The target is a MerR family transcriptional regulator from the Terrabacteria group.

Target sequence: MGLFNKGEDVPRYVISVAARLVGTTPHKLRAYERAGLISPARTEGNIRLYSDRDIQRLRRINALTQRGVNLAGVKLILEMEEKRGGR

Starting nanobody, numbered sequentially along the chain: QVQLVESGGGLVQAGGSLRLSCAASGITLRFHTLAWYRQDPGKQRALVARIDSGGSTEYDDSVKGRFTISRDNAKNTVHLQMNSLKPEDTAVYYCNAEGQWTGRQYWGQGTQVTVSS

Folding the sequences together gives this model.
């Protein structure tokens, strides 16, 4: 197995810190995970750890929900953005 | 259907250059983190080079200064310029795209690079 250097993917933030960085609550972050919008790493003690890339994704999710989009709609919008150039 | 198609592999003498290309259909690479991986026989795929949606790059230490990853969002392609090739660079190279928002990954079928001494 080769060395893997992914600074933005390194798990760093516990849920309380991640919520503060995103501008939301831990409750909402858990709801986003239950909806399949985010999948943070877990320690052996089952503690969620969010990476910088996770924070970027969460900020986008949170912004859409603040505009009144429900979580199913958020998922669809993000999927459509990634596929917009393919038909 | 999403498809990643690599091209540009082949046989080259040590010290030579190759340019790998990967063209995508069914997804917009602008919203993906793009990478090239290599696979040696009997081993797992290893990251060679990576470029995020903002253009920030990351390289394996063995290729720094010799390989350059680039993206062309308008043409929906990613490239790997491979200079000063060594026999050790011989491998199958795979294009990878990971959705910026969803994290979904897509892989090409791979292209063989063979560097003769």
């Amino acid at each position: 197995m080769g060395l893997f250097n992914k600074g933005e993917d390194v798990p760093r933030y516990v849920i309380s810190v991640a919520a503060r960085l995103v501008g939301t609550t831990p409750h909402k972050l858990r709801a986003y995970e239950r909806a399949g919008l985010i999948s943070p790493a877990r320690t052996e003690g089952n503690i969620r750890l969010y990476s910088d890339r996770d924070i970027q994704r969460l900020r986008r999710i949170n912004a859409l929900t603040q505009r009144g989009v429900n979580l199913a709609g958020v998922k669809l919008i993000l999927e459509m953005e990634e596929k917009r150039g393919g038909r | 259907q999403v498809q990643l198609v690599e091209s540009g592999g082949g046989l080259v003498q040590a010290g030579g250059s190759l340019r790998l290309s990967c063209a995508a259909s069914g997804i917009t690479l602008r919203f993906h983190t793009l990478a090239w991986y290599r696979q040696d026989p009997g081993k797992q795929r290893a990251l060679v080079a990576r470029i995020d949606s903002g253009g920030s790059t990351e390289y394996d230490d063995s290729v720094k200064g010799r390989f350059t990853i680039s993206r062309d969002n308008a043409k929906n392609t990613v490239h790997l310029q491979m200079n000063s090739l060594k026999p050790e660079d011989t491998a199958v190279y795979y294009c990878n795209a990971e959705g910026q928002w969803t994290g979904r990954q897509y892989w090409g079928q791979g292209t063989q690079v063979t560097v003769s001494s």

All structures and binding effects here are computed, and confirming them would take experiments.

Do I27T and E98D compromise predicted binding? In the starting nanobody, our reference, I27 in CDR1 grazes target E82 and K83, while E98 in CDR3 forms a salt bridge with target R57.

Yes, predicted binding suffers badly, and no reliable pose emerges. The shorter aspartate may struggle to reach R57, though this mutant cannot separate the two substitutions.

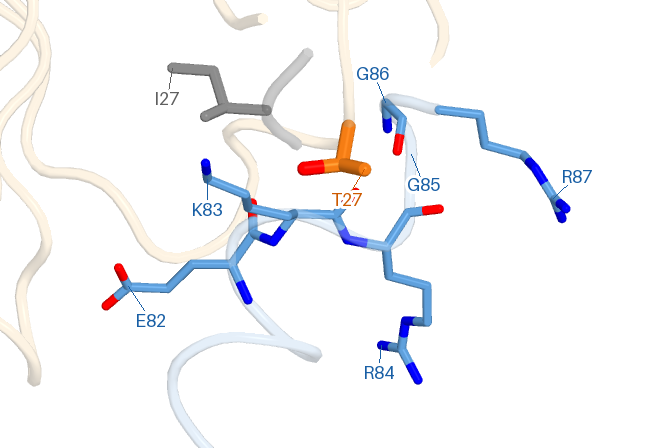
I27T laid onto the reference pose near target E82 to R87, with the old side chain gray, the new one orange and target residues blue. Each close-up shows one of several predicted models, with close polar atoms joined by dashes; the text follows the consensus of the predictions, so the two can differ.

What is your best estimate for F31Y: stronger, weaker or similar binding? F31 in CDR1 rests against target E81 and E82.

Similar, by this estimate, so F31 stays. Tyrosine keeps both contacts, suggesting that its extra hydroxyl adds little.

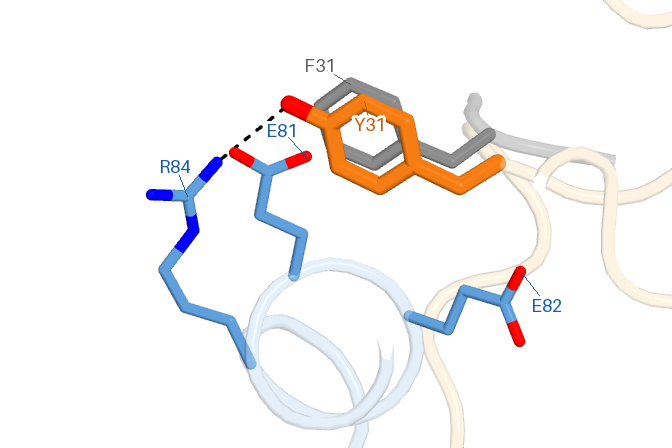
F31Y beside target E81, E82 and R84.

True or false: the T28S, F31Q mutant is predicted to bind less tightly than the reference? In CDR1, T28 hydrogen bonds to the backbone of target E82 and G85, and F31 lies against target E81 and E82.

False; it is predicted to bind more tightly and becomes the reference. S28 makes a backbone hydrogen bond with target K83, Q31 moves against target G85, and binder R30 gains a hydrogen bond to that glycine's backbone. The smaller or more polar side chains may let the loop settle better along the target's tail.

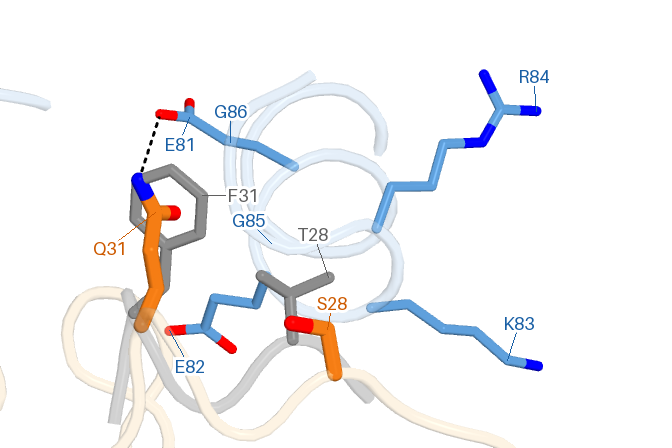
T28S and F31Q alongside target E81 to G86.

Suppose R50P and T102I were present. Would you expect a poorer binder? R50 in CDR2 forms a salt bridge with target D9. T102 in CDR3 touches target L78, E79 and E82, hydrogen bonding to the last.

Yes, a far poorer one in the prediction, with no dependable pose. Losing two polar side-chain interactions together could be responsible, but neither substitution can be blamed individually.

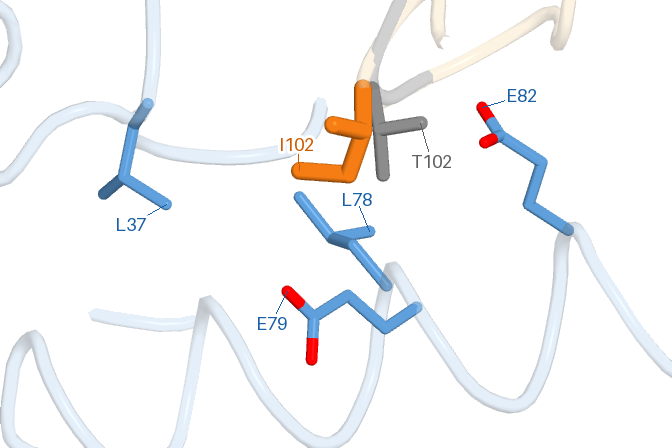
T102I near target L37, L78, E79 and E82.

Gain, loss or no change from G26L? This CDR1 glycine only brushes target K83.

Essentially no predicted change, and the reference stands. Leucine also just brushes K83, so its added bulk seems to find nothing to grip.

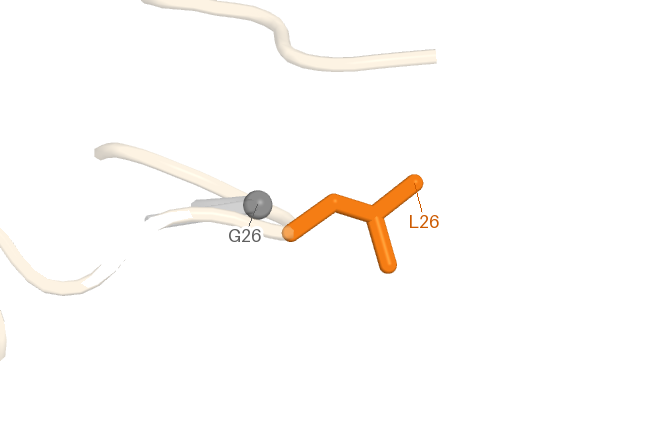
G26L, with no target residue close enough to draw.

Can you tell whether R30K with G99N compromises predicted binding? R30 in CDR1 hydrogen bonds to the backbone of target G85, and the backbone of G99 in CDR3 hydrogen bonds to target R57.

It does, severely, and the modelled complex has no trustworthy pose. Glycine permits backbone shapes that other residues resist, which CDR3 may need, although R30K could contribute too.

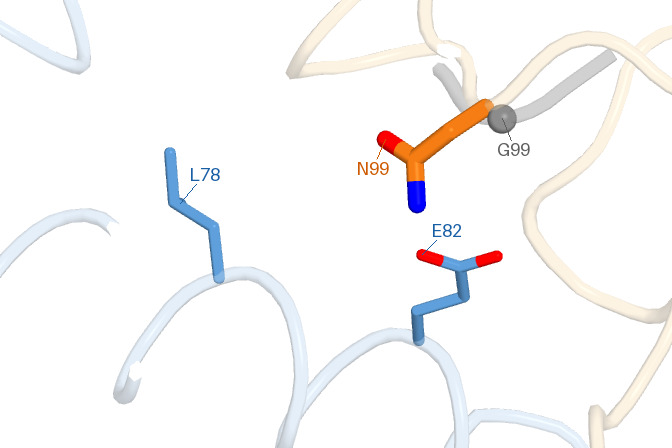
G99N near target L78 and E82.

Would you expect R30L with Y59Q to strengthen, weaken or preserve binding? R30 holds the backbone of target G85, while Y59 in CDR2 skims target L3.

Binding is predicted to be preserved, and the reference is unchanged. L30 trades the hydrogen bond for packing against G85, Q59 skims target F4, and binder D60 comes to rest on F4. That hydrogen bond appears dispensable.

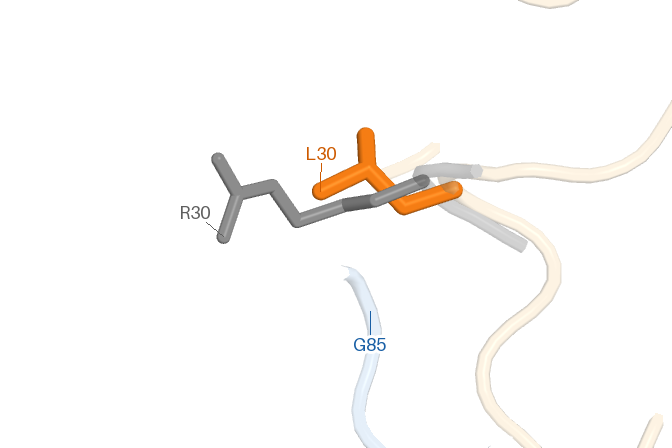
R30L beside target G85.

True or false: G26R with G103D loosens modelled binding? Both glycines make only light contact, G26 with target K83 and G103, in CDR3, with target R57 and E82.

True, by a wide computed margin, with no convincing pose. Such faint contacts do not explain the loss. Aspartate might crowd the loop or repel E82, but its effect is not isolated.

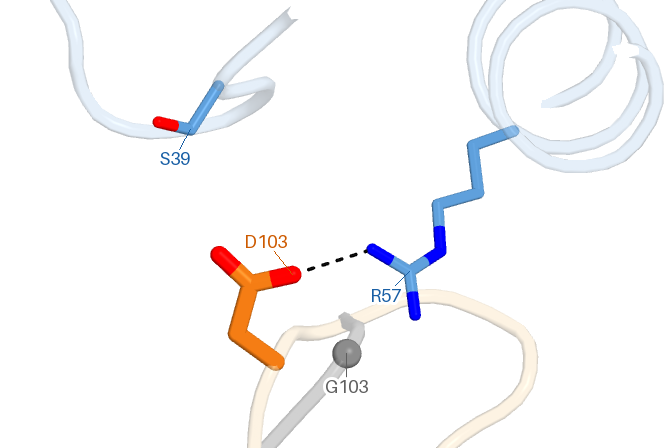
G103D near target S39 and R57.

If G26V and W101H were present, would predicted binding be poorer? G26 sits at the interface's edge by target K83, whereas W101 in CDR3 nestles among target Q56, R57, R60, L78 and E82.

Yes, much poorer as modelled, and the nanobody cannot be placed with confidence. Since position 26 tolerates leucine, suspicion falls on histidine, which is probably too small to cover the surface that tryptophan spans.

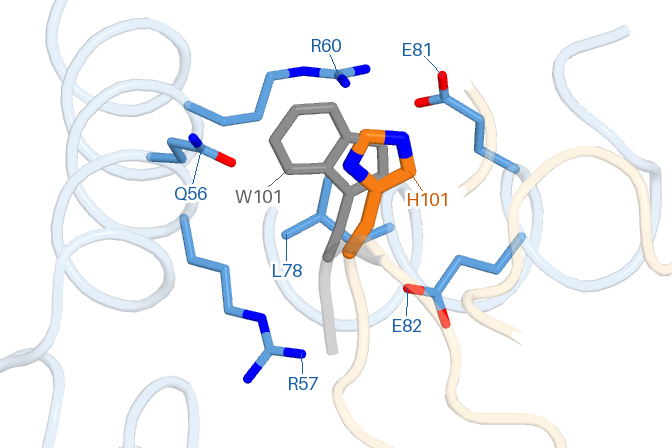
W101H laid onto the reference pose among target Q56, R57, R60, L78, E81 and E82.

Gain, loss or no change from I27T alone? In the current reference, I27 leans on target K83.

No real change is predicted, so I27 stays. Threonine keeps the contact. This points to E98D as the likelier cause of the first mutant's collapse, although the surrounding sequence now differs.

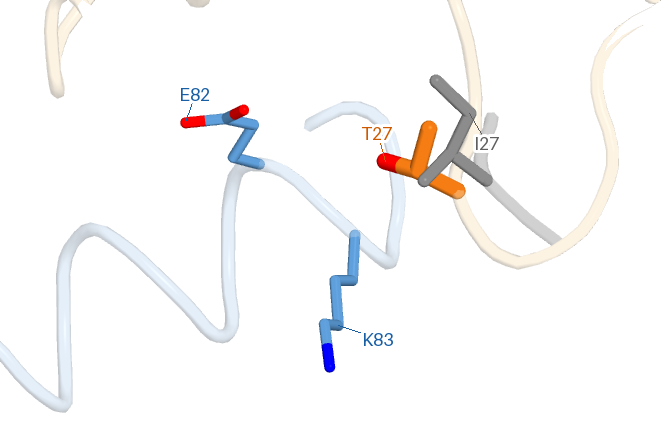
I27T beside target E82 and K83.

Are H32N, G99S and Q100Y together expected to compromise binding? H32 in CDR1 lies against target E82. The backbones of G99 and Q100 hydrogen bond to target R57, and that of Q100 also reaches E82.

Yes, predicted binding drops sharply, leaving no reliable pose. Two adjacent substitutions may distort the CDR3 backbone, and replacing the histidine ring could add to the damage.

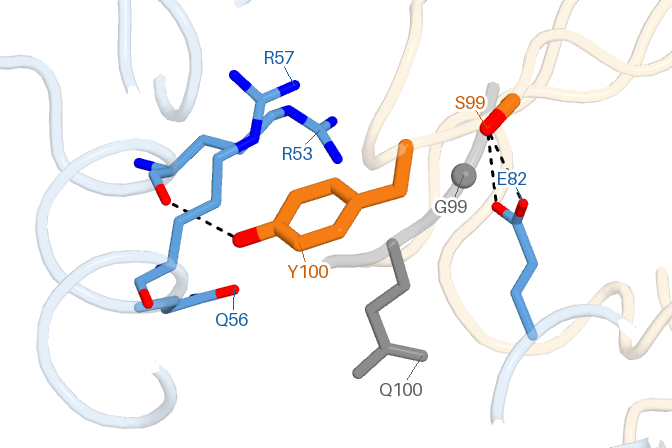
Q100Y and G99S near target R53, Q56, R57 and E82.

What is your estimate for S28D with R30V: stronger, weaker or the same? These CDR1 residues hydrogen bond to the backbone of target K83 and G85, respectively.

Weaker, by this estimate. D28 shifts its backbone bond to target E82, V30 has no lasting contact, and binder I27, Q31 and W101 each lose a packing partner, though Q31 picks up E82. A negative charge near the target's glutamates may push the loop out of place.

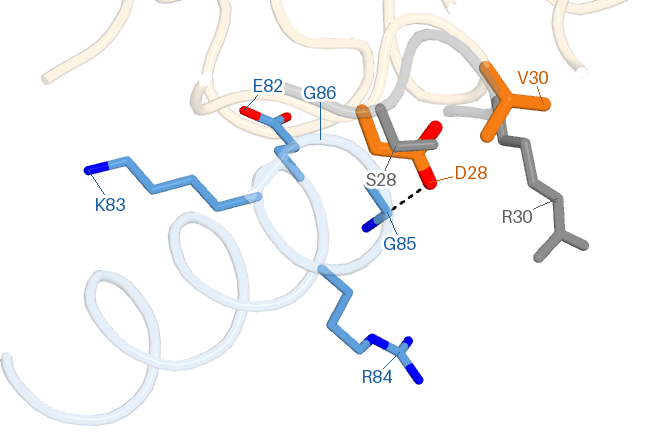
S28D and R30V alongside target E82 to G86.

True or false: the S28T, Q31I, W101Y mutant is predicted to bind less tightly than the reference? S28 bonds to the backbone of target K83, Q31 touches target G85, and W101 spans the patch around target R57, R60 and L78.

True; it is expected to bind far less tightly, and no clear pose is found. The starting design accommodates T28 and a hydrophobic residue at 31, so W101Y is the main suspect. Even tyrosine may be too small a substitute for tryptophan.

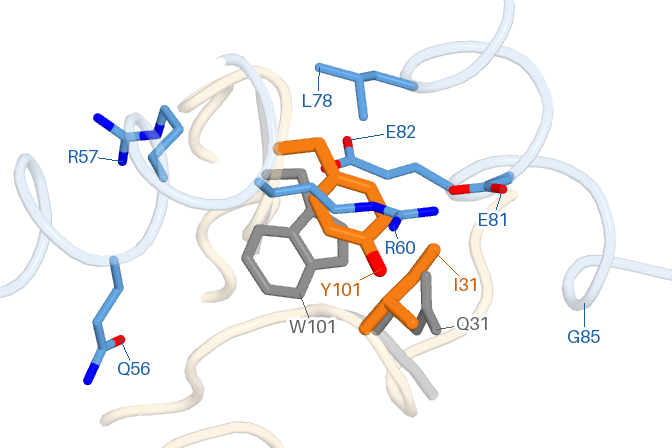
W101Y and Q31I with target Q56, R57, R60, L78, E81, E82 and G85.

Suppose the nanobody carried E58D, Y59S and G99R. Would you expect it to become a poorer binder? In CDR2, E58 grazes target L3 and K6, and Y59 grazes L3. G99 offers its backbone to target R57.

Yes, a much poorer one by computation, without a credible pose. Arginine would bring bulk and positive charge close to R57. Every mutant replacing G99 fares badly, though always alongside other substitutions.

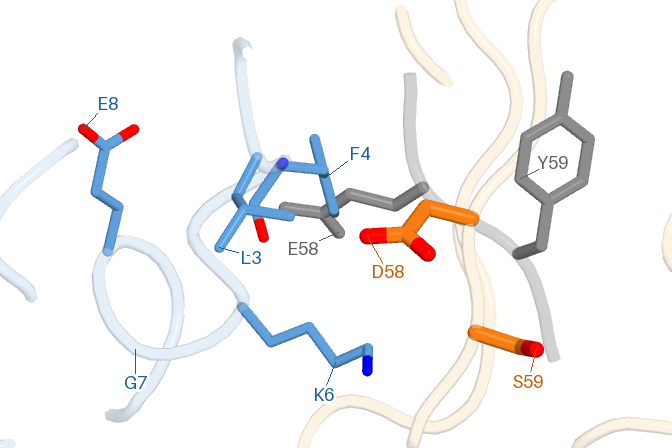
E58D and Y59S near target L3, F4, K6, G7 and E8.

Gain, loss or no change from L29F, D52N and T102I? L29 in CDR1 has no stable target contact, D52 in CDR2 sits near the like-charged target E8, and T102 meets target L78, E79 and E82.

A predicted gain, and this mutant becomes the reference. N52 hydrogen bonds to E8, plausibly turning repulsion into attraction. I102 gives up the side-chain hydrogen bond to E82 but keeps the backbone one and extends its packing to target K75. F29 still makes no steady contact. The individual contributions remain unresolved.

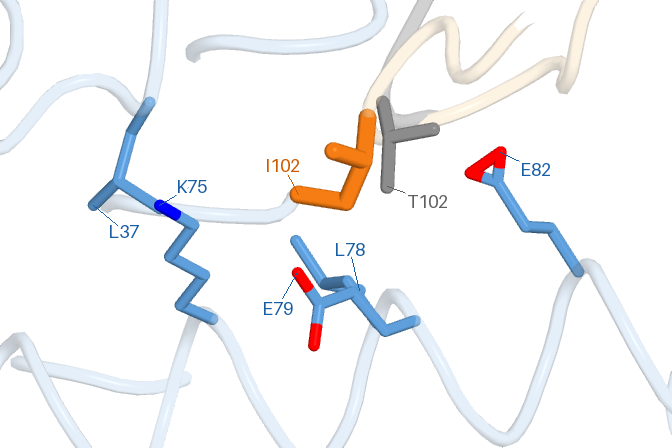
T102I among target L37, K75, L78, E79 and E82.

Does R50P alone compromise predicted binding in this reference? R50 now bonds to the backbone of target F4 and pairs with target D9, but also lies near the positive target R53.

It doesn't; it strengthens predicted binding and is carried forward. P50 packs against target K6, as do binder T33 and L47, while binder E58 gains a hydrogen bond to the backbone of target G7. Removing arginine probably relieves repulsion and makes room for K6. R50P and T102I fared badly together before, so their value evidently depends on L29F, D52N or both.

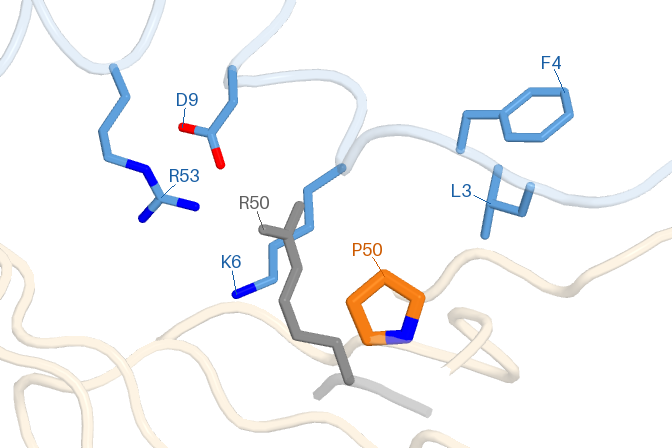
R50P near target L3, F4, K6, D9 and R53.

Would you estimate that Q31R with N52H strengthens, weakens or preserves binding? Q31 rests on target G85, and N52 hydrogen bonds to target E8.

It weakens predicted binding greatly, so neither is kept. R31 touches target E82 and G85, but H52 only skims target E8 and D9. Binder T33 and L47 lose target K6, and binder H32 loses E82. The bulkier histidine may unsettle this side of the interface, though R31 could share the blame.

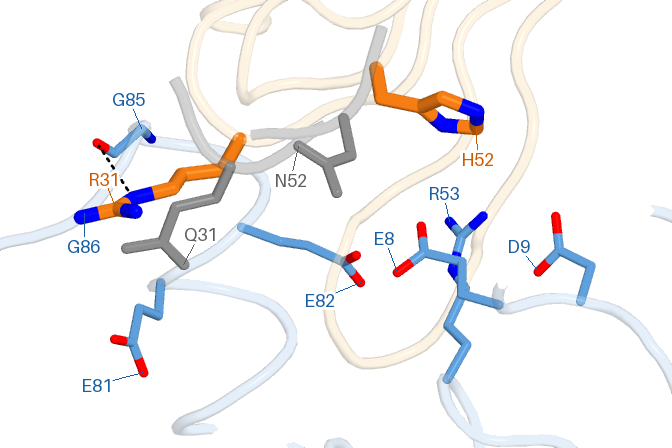
Q31R and N52H with target E8, D9, R53, E81, E82, G85 and G86.

The best design combines T28S, L29F, F31Q, R50P, D52N and T102I. It has a confidently modelled interface and is predicted to bind far better than the start.

Final sequence: QVQLVESGGGLVQAGGSLRLSCAASGISFRQHTLAWYRQDPGKQRALVAPINSGGSTEYDDSVKGRFTISRDNAKNTVHLQMNSLKPEDTAVYYCNAEGQWIGRQYWGQGTQVTVSS

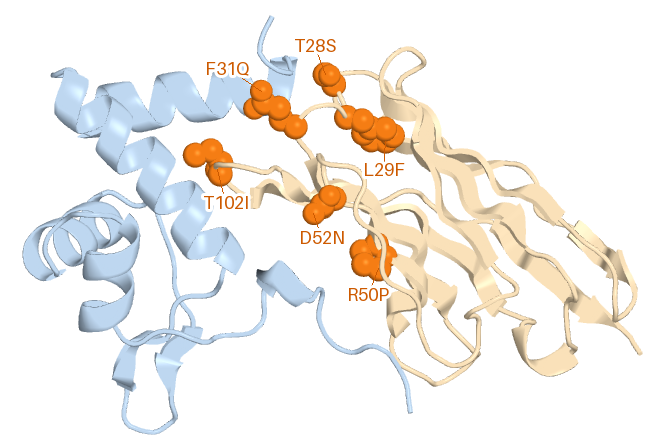
The whole final complex, with the target pale blue, the binder pale orange and side chains that differ from the start as orange spheres.

The predictions favor a binder whose CDR3 grips target R57 and E82 through backbone hydrogen bonds. That loop appears to want tryptophan at 101, glycines at 99 and 103, and a glutamate at 98 long enough to pair with target K6 and R57. Isoleucine fits at 102, against target L78 and E79.

In CDR2, they favor a compact, neutral hydrogen-bonding residue at 52 facing target E8 and, once F29 and N52 are present, proline at 50 against target K6. CDR1 is more forgiving, especially at 26, 27 and 30, with S28 and Q31 together suiting the target's tail. The changes to avoid, all inferred from combined substitutions, are smaller rings at 101, side chains on the CDR3 glycines, a shorter acid at 98, histidine at 52 and added negative charge near target E82.